# Designing an antibody Fv against a DUF3303 domain-containing protein

Our target, a DUF3303 domain-containing protein from Pseudomonadota: MYFFAEHRHTGATCFSKDESKTVLFDNLITEANEHGVKIHQFLKCAPEHRFFFVLEAEDYQAIHNFFQQVFTLGDIEIVPAISAL

Our starting Fv, numbered sequentially along each chain: VH: EVQLQESGPSLVKPSQTLSLTCSVTGDSITSGEWSWIRKFPGNKLEYMGYINQNGKILYHPSLKSRISITRDTSKNQHYLQLSSVTTEDTATYYCANRLRRYWGEGTLVTVSA VL: DIVLTQSPATLSVTPGDSVSLSCRASQSVINNLHWYQQKSHESPRLLIKYASQSLSGIPSRFSGSGSGTDFTLSINSVETEDFGMYFCQQRYGWPITFGGGTKLEIK

Structure prediction before any mutation:
Amino acid sequence: MYFFAEHRHTGATCFSKDESKTVLFDNLITEANEHGVKIHQFLKCAPEHRFFFVLEAEDYQAIHNFFQQVFTLGDIEIVPAISAL
Amino acid sequence: EVQLQESGPSLVKPSQTLSLTCSVTGDSITSGEWSWIRKFPGNKLEYMGYINQNGKILYHPSLKSRISITRDTSKNQHYLQLSSVTTEDTATYYCANRLRRYWGEGTLVTVSA
Amino acid sequence: DIVLTQSPATLSVTPGDSVSLSCRASQSVINNLHWYQQKSHESPRLLIKYASQSLSGIPSRFSGSGSGTDFTLSINSVETEDFGMYFCQQRYGWPITFGGGTKLEIK
Repeated sequence: MYFFAEHRHTGATCFSKDESKTVLFDNLITEANEHGVKIHQFLKCAPEHRFFFVLEAEDYQAIHNFFQQVFTLGDIEIVPAISAL
Repeated sequence: EVQLQESGPSLVKPSQTLSLTCSVTGDSITSGEWSWIRKFPGNKLEYMGYINQNGKILYHPSLKSRISITRDTSKNQHYLQLSSVTTEDTATYYCANRLRRYWGEGTLVTVSA
Repeated sequence: DIVLTQSPATLSVTPGDSVSLSCRASQSVINNLHWYQQKSHESPRLLIKYASQSLSGIPSRFSGSGSGTDFTLSINSVETEDFGMYFCQQRYGWPITFGGGTKLEIK
């Protein structure tokens, strides 16, 4: 099952210089398989403080567990999708 | 089967650089994150740092000025260097996968004159 | 740094007893808290991941609970092979930190 997700924060809440927070997004890459999540794309639009994900997982519970460590770093929109390719 | 093996000298003199090699078999070091952890006398564990699948490195803040973690993907090895050692750096050094499912056997490094 | 405080420091039990080991974090680690066992002359062994998730090859008598700041490792009916050191570890914050350990020993 595919999911499109977007993380958003602001210039005022930006954490790009804070290793204690940037490591949590690095953890998403490392820990994806532990949560049953496959990352097809992970794109950072740093000037706009937006990160984009194309993910595949069995269900929404897997997506929830995957993102849980970054819930407090900004807003996350998650949209279930099907592949057109 | 994934296996990790630490190698390097067991005795290092104060002020020298401690250098260790982690040899990984059964998996590519580019498929995960690989870390160094040390256990001091008295059972205190310290996570020293890691190198991730993309080559990004993160160090423990207290070690930042004297630690280096590098890798050679063609040899499937990653390396620890710790400069300016003192007797307080005496510990058992482990390499591990960052998720810590796979640990090396550990190597005791003693810093002594 | 996120400090993990383990208690008790030493726990003396008879085989067959059930025990609980405590790990308290100085700030929330959500569920990114993991438990390790280290027996004498061995490398650490992962017992429980993400506070409560079991692993294949780990006896079912080991279980974990908790979230946020307060975590517990439970051993139901301790066996003689279970004696050794137990460490909690958090991977939520940087640096990654470990607790000071609980020694489980025969009474």

Every structure and every change in binding here is a computer prediction, not a measurement.

## The light-chain loops and their heavy-chain neighbours

We begin with heavy-chain Ile57→Thr and light-chain Tyr50→His. The isoleucine makes no lasting target contact, while the tyrosine hydrogen-bonds to target Glu31 and lies against Glu34 and His35. Predicted binding is essentially unchanged, so we keep the starting design. The pose shifts: the histidine retains only Glu34, the threonine grazes target Glu19, and new heavy-chain hydrogen bonds to target Asp26 and Asn27 may offset the losses.

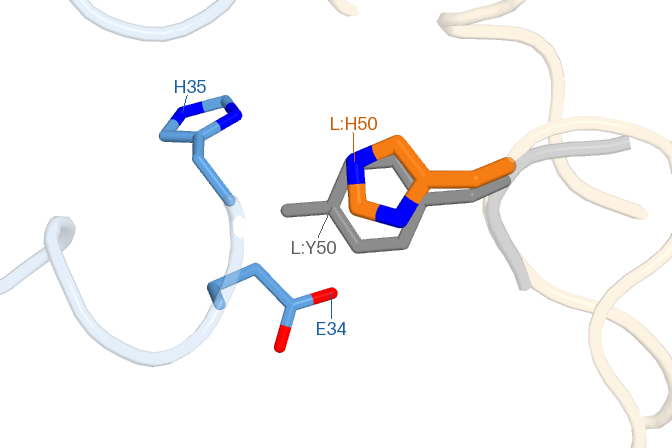
Light-chain Tyr50→His near target Glu34 and His35, with the old binder laid onto the new pose, the old side chain gray, the new orange and target residues blue. Here and below, any dashes link polar atoms that lie close in one sampled model; the text counts only contacts that most of the models share.

Next, light-chain Tyr92→Phe removes the hydroxyl from a ring resting against target Leu24 and Gln69. The mutant performs about equally in silico and is set aside. Phenylalanine keeps the Gln69 contact, suggesting that the hydroxyl adds little.

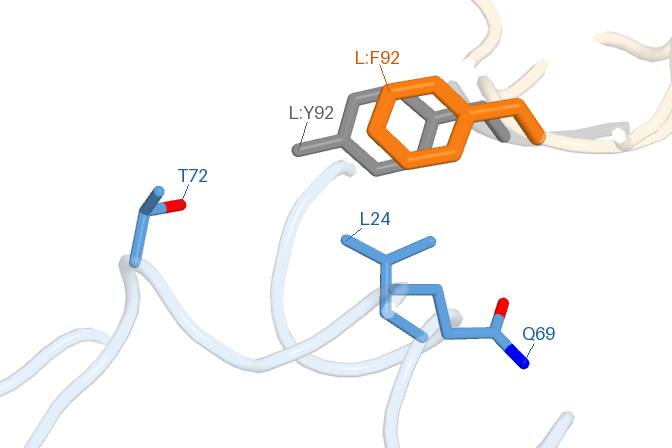
Light-chain Tyr92→Phe near target Leu24, Gln69 and Thr72.

Heavy-chain Arg98→Leu changes a CDR-H3 residue with no persistent hold on the target. This edit is predicted to strengthen binding, giving us a new best design so far. Leucine makes no persistent contact either, so contacts do not explain the gain.

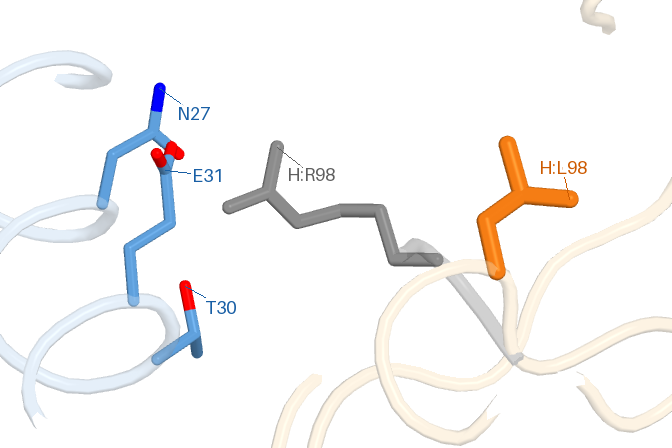
Heavy-chain Arg98→Leu near target Asn27, Thr30 and Glu31.

With Leu98 in place, we pair heavy-chain Ile29→Val, at a position off the interface, with light-chain Tyr50→His, at the ring meeting target Glu31, Glu34 and His35. The mutant underperforms heavily in silico. Valine stays clear of the target, and histidine touches only Glu34, making the lost Glu31 hydrogen bond a suspect.

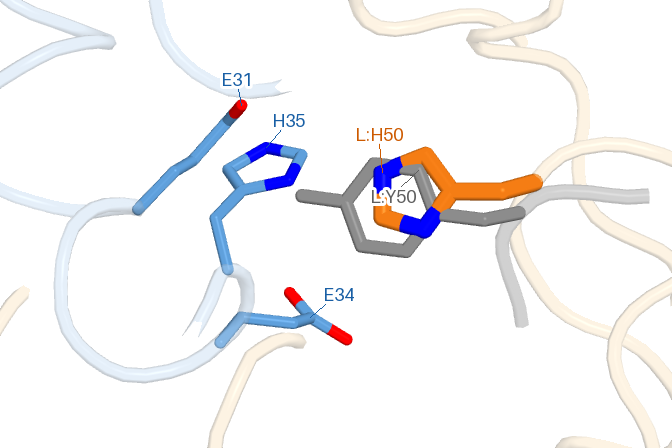
Light-chain Tyr50→His near target Glu31, Glu34 and His35.

What does light-chain Tyr50→His do alone, at that same patch? It is predicted to weaken binding sharply, so the valine is not needed for a large loss. Histidine keeps only target His35, and light-chain Asn32 also loses its hydrogen bond to target Glu31. In this pose, the shorter ring probably cannot match the reach of tyrosine's hydroxyl.

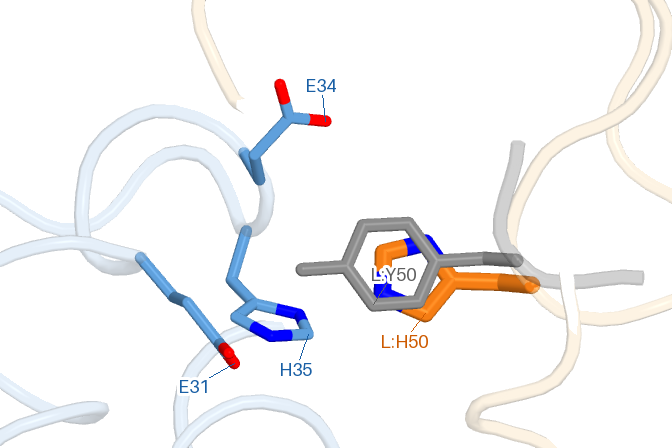
Light-chain Tyr50→His on its own, beside target Glu31, Glu34 and His35.

Now light-chain Tyr50→His comes with light-chain Trp94→Val, replacing a bulky ring that leans on target Val23. In silico, this pair falls far below the best design so far. Valine meets both Ser20 and Val23 on the target, but histidine only skims Glu31 and His35, which could account for the loss.

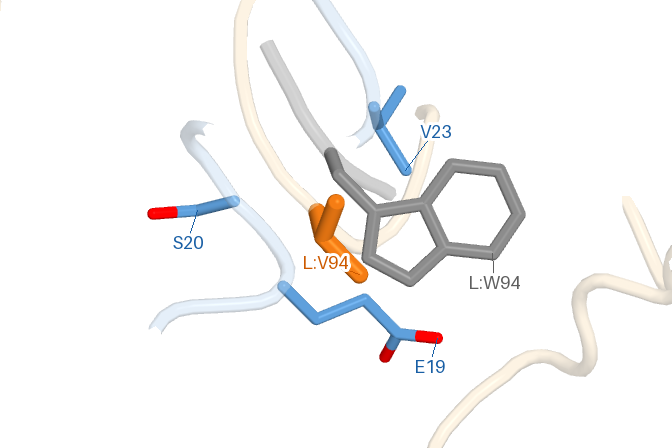
Light-chain Trp94→Val near target Glu19, Ser20 and Val23.

## CDR-H2 and CDR-L3 along the target helix

The heavy chain has its own Tyr50, lying against target Val23, and here we make heavy-chain Tyr50→His. Predicted binding holds level, and the edit is not kept. Histidine has no lasting contact, so that touch on Val23 seems dispensable at this stage.

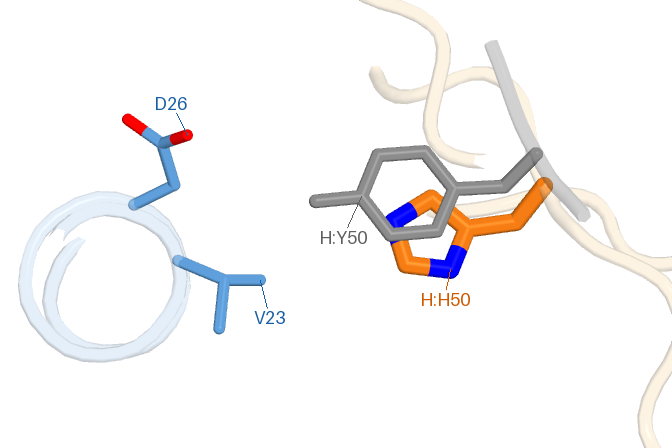
Heavy-chain Tyr50→His near target Val23 and Asp26.

We then combine light-chain Tyr50→His and Tyr92→Phe. The first tyrosine serves target Glu31, Glu34 and His35, and the second currently contacts target Gln69. Binding is predicted to weaken greatly. Both new rings merely brush the target, and the Glu31 hydrogen bond is gone, much as with the histidine alone.

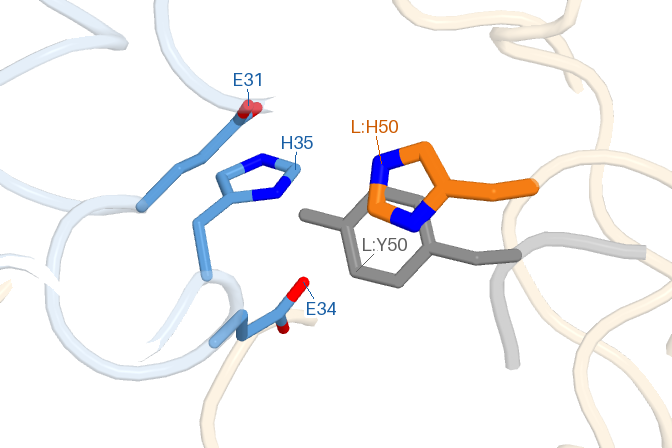
Light-chain Tyr50→His beside target Glu31, Glu34 and His35.

Heavy-chain Lys56→Tyr replaces a lysine that lies against target Asp26 and forms a salt bridge with it. The mutant underperforms by a wide margin in silico. Tyrosine finds no stable partner, and the likely cost is the charge pairing, which a neutral ring cannot supply.

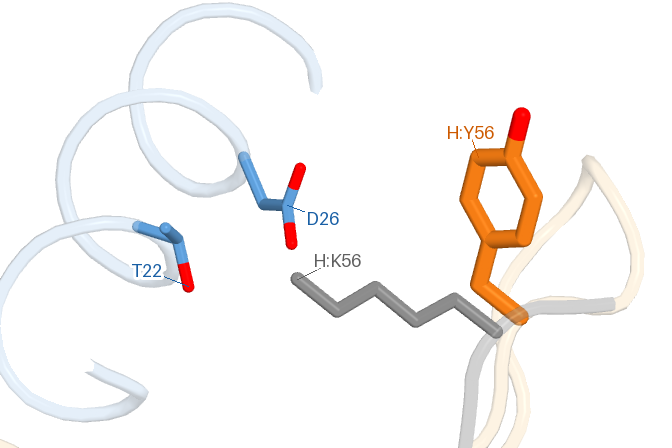
Heavy-chain Lys56→Tyr near target Thr22 and Asp26.

Consider light-chain Tyr92→Phe together with Trp94→Val, where the old rings touch target Gln69 and Val23 respectively. This mutant outperforms the best design so far in silico, and both edits go forward. Phenylalanine contacts target Leu24 and Gln69, valine contacts Ser20 and Val23, and heavy-chain Arg101 gains a salt bridge to target Glu34. A less bulky CDR-L3 may seat better against the helix, though valine is never tested alone and the credit belongs to the pair.

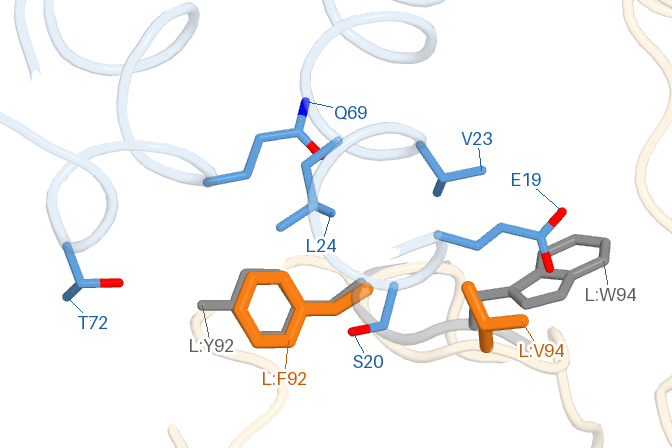
Light-chain Trp94→Val and Tyr92→Phe near target Ser20, Val23, Leu24 and Gln69.

## Around the target's glutamines and glutamates

In CDR-L1 we make light-chain Ile30→Val and Asn31→Arg. The isoleucine rests on target Gln68 and Gln69, while the asparagine just grazes Gln68. A large weakening of binding is predicted. Both replacements contact Gln68, but position 30 loses Gln69, and light-chain Arg91 loses a hydrogen bond to target Asn27. Either the shorter valine or the bulkier arginine could be responsible.

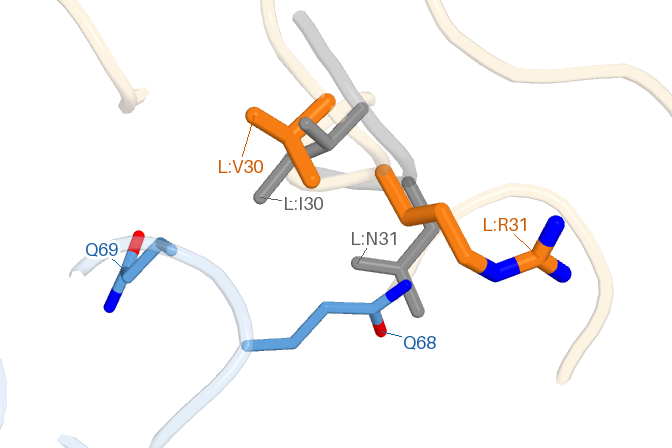
Light-chain Ile30→Val and Asn31→Arg near target Gln68 and Gln69.

We revisit light-chain Tyr50→His with the revised CDR-L3, where the tyrosine still engages target Glu31, Glu34 and His35. The mutant underperforms severely in silico. Histidine holds only His35, and heavy-chain Arg101 loses its bridge to Glu34, suggesting that the tyrosine also helps position neighbouring contacts.

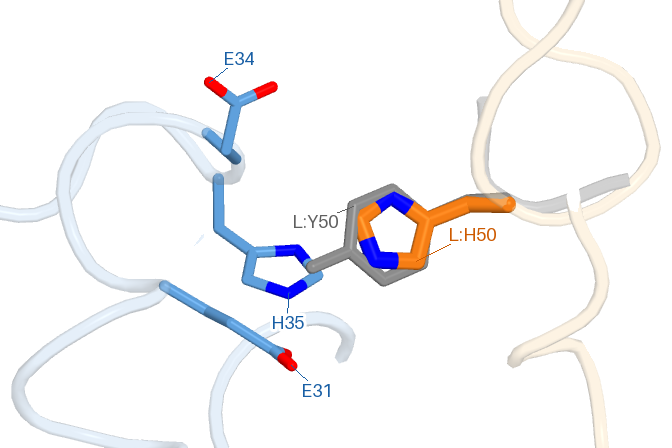
Light-chain Tyr50→His near target Glu31, Glu34 and His35.

Next door, light-chain Lys49→Gly removes a framework side chain that forms a salt bridge with target Glu34 and hydrogen-bonds to its backbone. Predicted binding weakens drastically. The mutant cannot be placed reliably on the target, so its contacts are unknown. Losing the positive charge is a plausible cause, as is glycine's added flexibility.

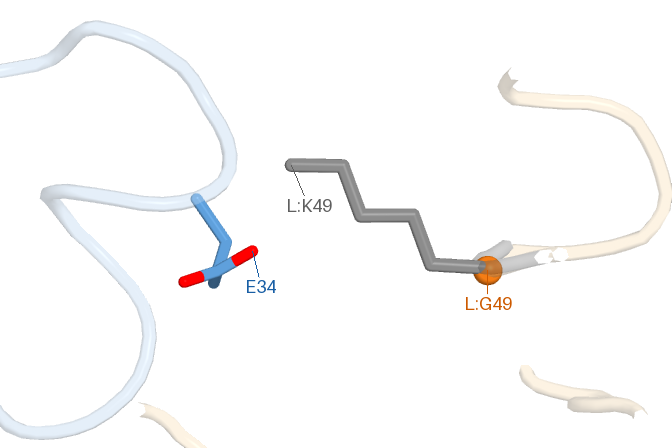
Light-chain Lys49→Gly near target Glu34, with the mutant laid onto the earlier design's pose.

Heavy-chain Glu33→Gln and light-chain Arg91→Ser come together. The glutamate touches target Thr30, while the arginine hydrogen-bonds to target Asn27 and forms a salt bridge with Glu31. This mutant is predicted to weaken binding greatly, and its pose is also uncertain. Serine lacks arginine's reach and charge, which may matter most, but the edits are not separated.

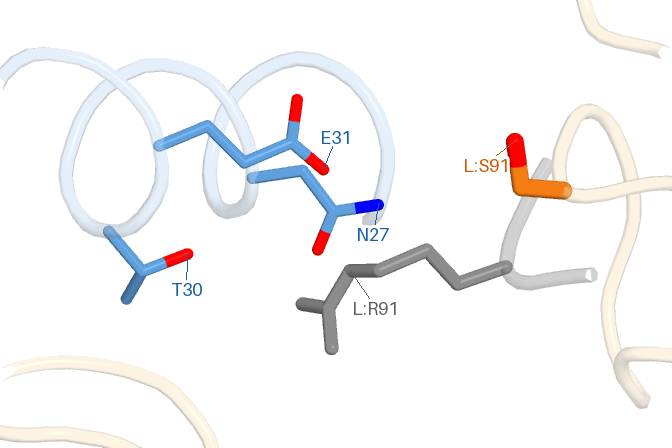
Light-chain Arg91→Ser near target Asn27, Thr30 and Glu31.

## CDR-H3 and its surroundings

Heavy-chain Arg100→Leu and light-chain Ser52→Thr both alter residues without a regular target partner. Together they outperform the best design so far in silico, and we keep both. Neither new residue settles against the target, but heavy-chain Tyr50 now hydrogen-bonds to target Asn27, and heavy-chain Gln53 to target Thr30. The benefit seems indirect, perhaps through loop positioning, and cannot be assigned to either edit.

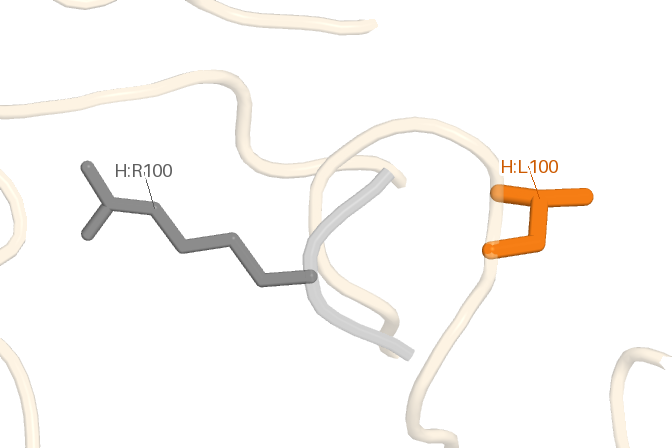
Heavy-chain Arg100→Leu, with the old binder laid onto the new pose and no target residue close enough to draw.

Now we make heavy-chain Tyr50→His and Arg101→Thr, at the residues holding that Asn27 hydrogen bond and a salt bridge to target Glu34. In silico, the mutant underperforms by a long way. Neither replacement maintains a target contact. This histidine was tolerated before the tyrosine acquired its hydrogen bond, so either lost interaction could matter now.

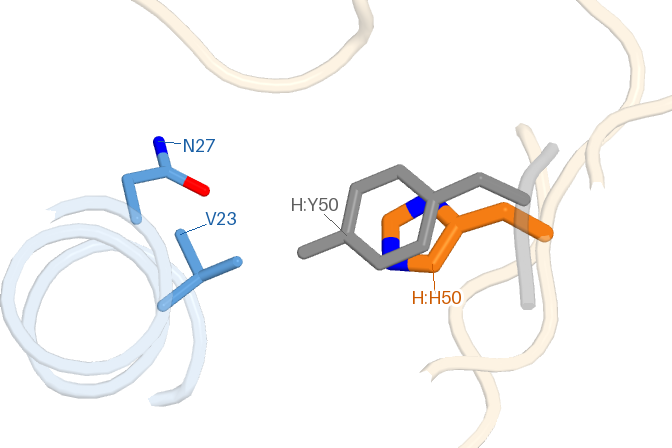
Heavy-chain Tyr50→His near target Val23 and Asn27.

Heavy-chain Leu98→Arg restores the original residue where leucine now lies against target Thr30. With it comes light-chain Tyr50→His, at the ring bonded to target Glu31 and touching Glu34 and His35. The pair is predicted to weaken binding. Arginine keeps Thr30 and hydrogen-bonds to target Asn27, while histidine touches the tyrosine's partners and moves its hydrogen bond to Glu34. These gains apparently fail to offset the hydrogen bonds lost by light-chain position 50 and by heavy-chain Tyr50 and Gln53.

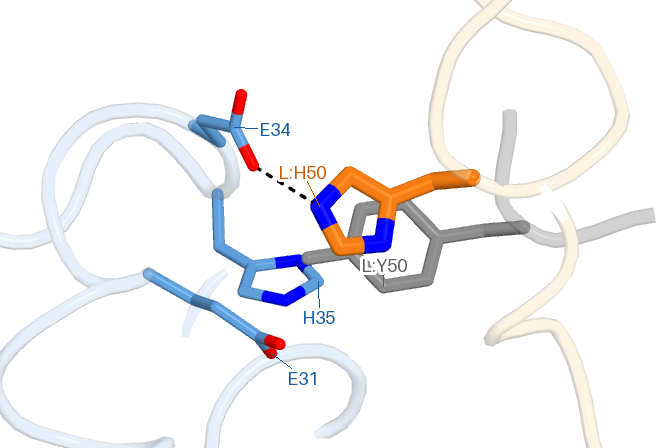
Light-chain Tyr50→His beside target Glu31, Glu34 and His35.

We also pair heavy-chain Leu98→Arg, at that Thr30 contact, with light-chain Ile96→Phe, where isoleucine makes no lasting target contact. The mutant underperforms in silico. Phenylalanine reaches target Val23 and arginine again bonds to Asn27, while heavy-chain Tyr50 and Gln53 again lose their hydrogen bonds. That shared pattern suggests arginine competes with CDR-H2 here, although each mutant carries a second edit.

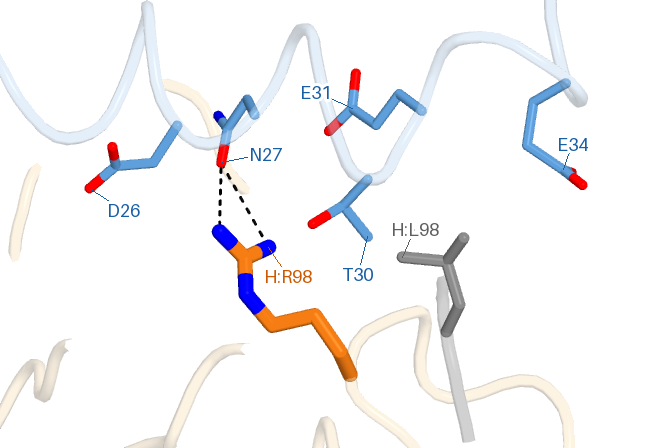
Heavy-chain Leu98→Arg near target Asp26, Asn27, Thr30, Glu31 and Glu34.

## The interface as a whole

The best design overall carries heavy-chain Arg98→Leu and Arg100→Leu, with light-chain Ser52→Thr, Tyr92→Phe and Trp94→Val. It far outperforms the start in silico, and its interface is predicted with confidence.

Its sequence: VH: EVQLQESGPSLVKPSQTLSLTCSVTGDSITSGEWSWIRKFPGNKLEYMGYINQNGKILYHPSLKSRISITRDTSKNQHYLQLSSVTTEDTATYYCANLLLRYWGEGTLVTVSA VL: DIVLTQSPATLSVTPGDSVSLSCRASQSVINNLHWYQQKSHESPRLLIKYATQSLSGIPSRFSGSGSGTDFTLSINSVETEDFGMYFCQQRFGVPITFGGGTKLEIK

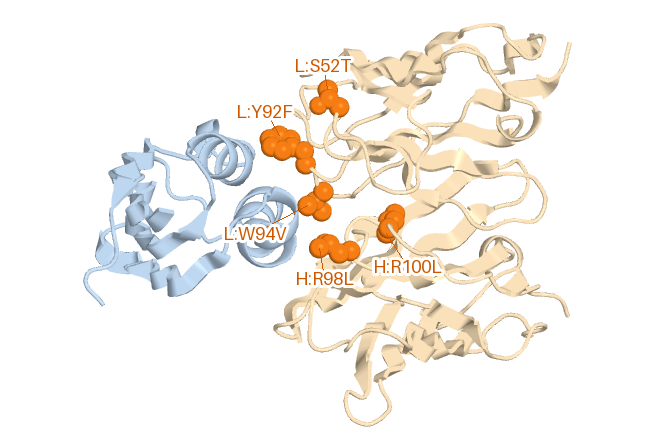
The whole final complex, with the target pale blue, the binder pale orange and side chains that differ from the start shown as orange spheres.

So what does this target want? The predictions favor positive side chains facing its acidic helix: heavy-chain Lys56 at target Asp26, and light-chain Lys49 at Glu34. Light-chain Arg91 at Glu31 and heavy-chain Arg101 at Glu34 fit that pattern, though each is changed only in a pair. They also favor tyrosine at light-chain 50, long enough to hydrogen-bond to target Glu31 while covering Glu34 and His35.

Around that core, the modelled interface uses nonpolar side chains: light-chain Phe92 at target Leu24 and Gln69, Val94 at Ser20, Ile30 at Gln68, and heavy-chain Leu98 at Thr30. Heavy-chain Tyr50 and Gln53 supply hydrogen bonds to target Asn27 and Thr30.

The predictions argue against removing those charge pairs, and against histidine at light-chain 50, which breaks even only in a shifted pose alongside another edit. They also discourage adding positive charge indiscriminately: leucine is preferred to arginine at heavy-chain 98, and the favored charges are those with an acidic partner on the target.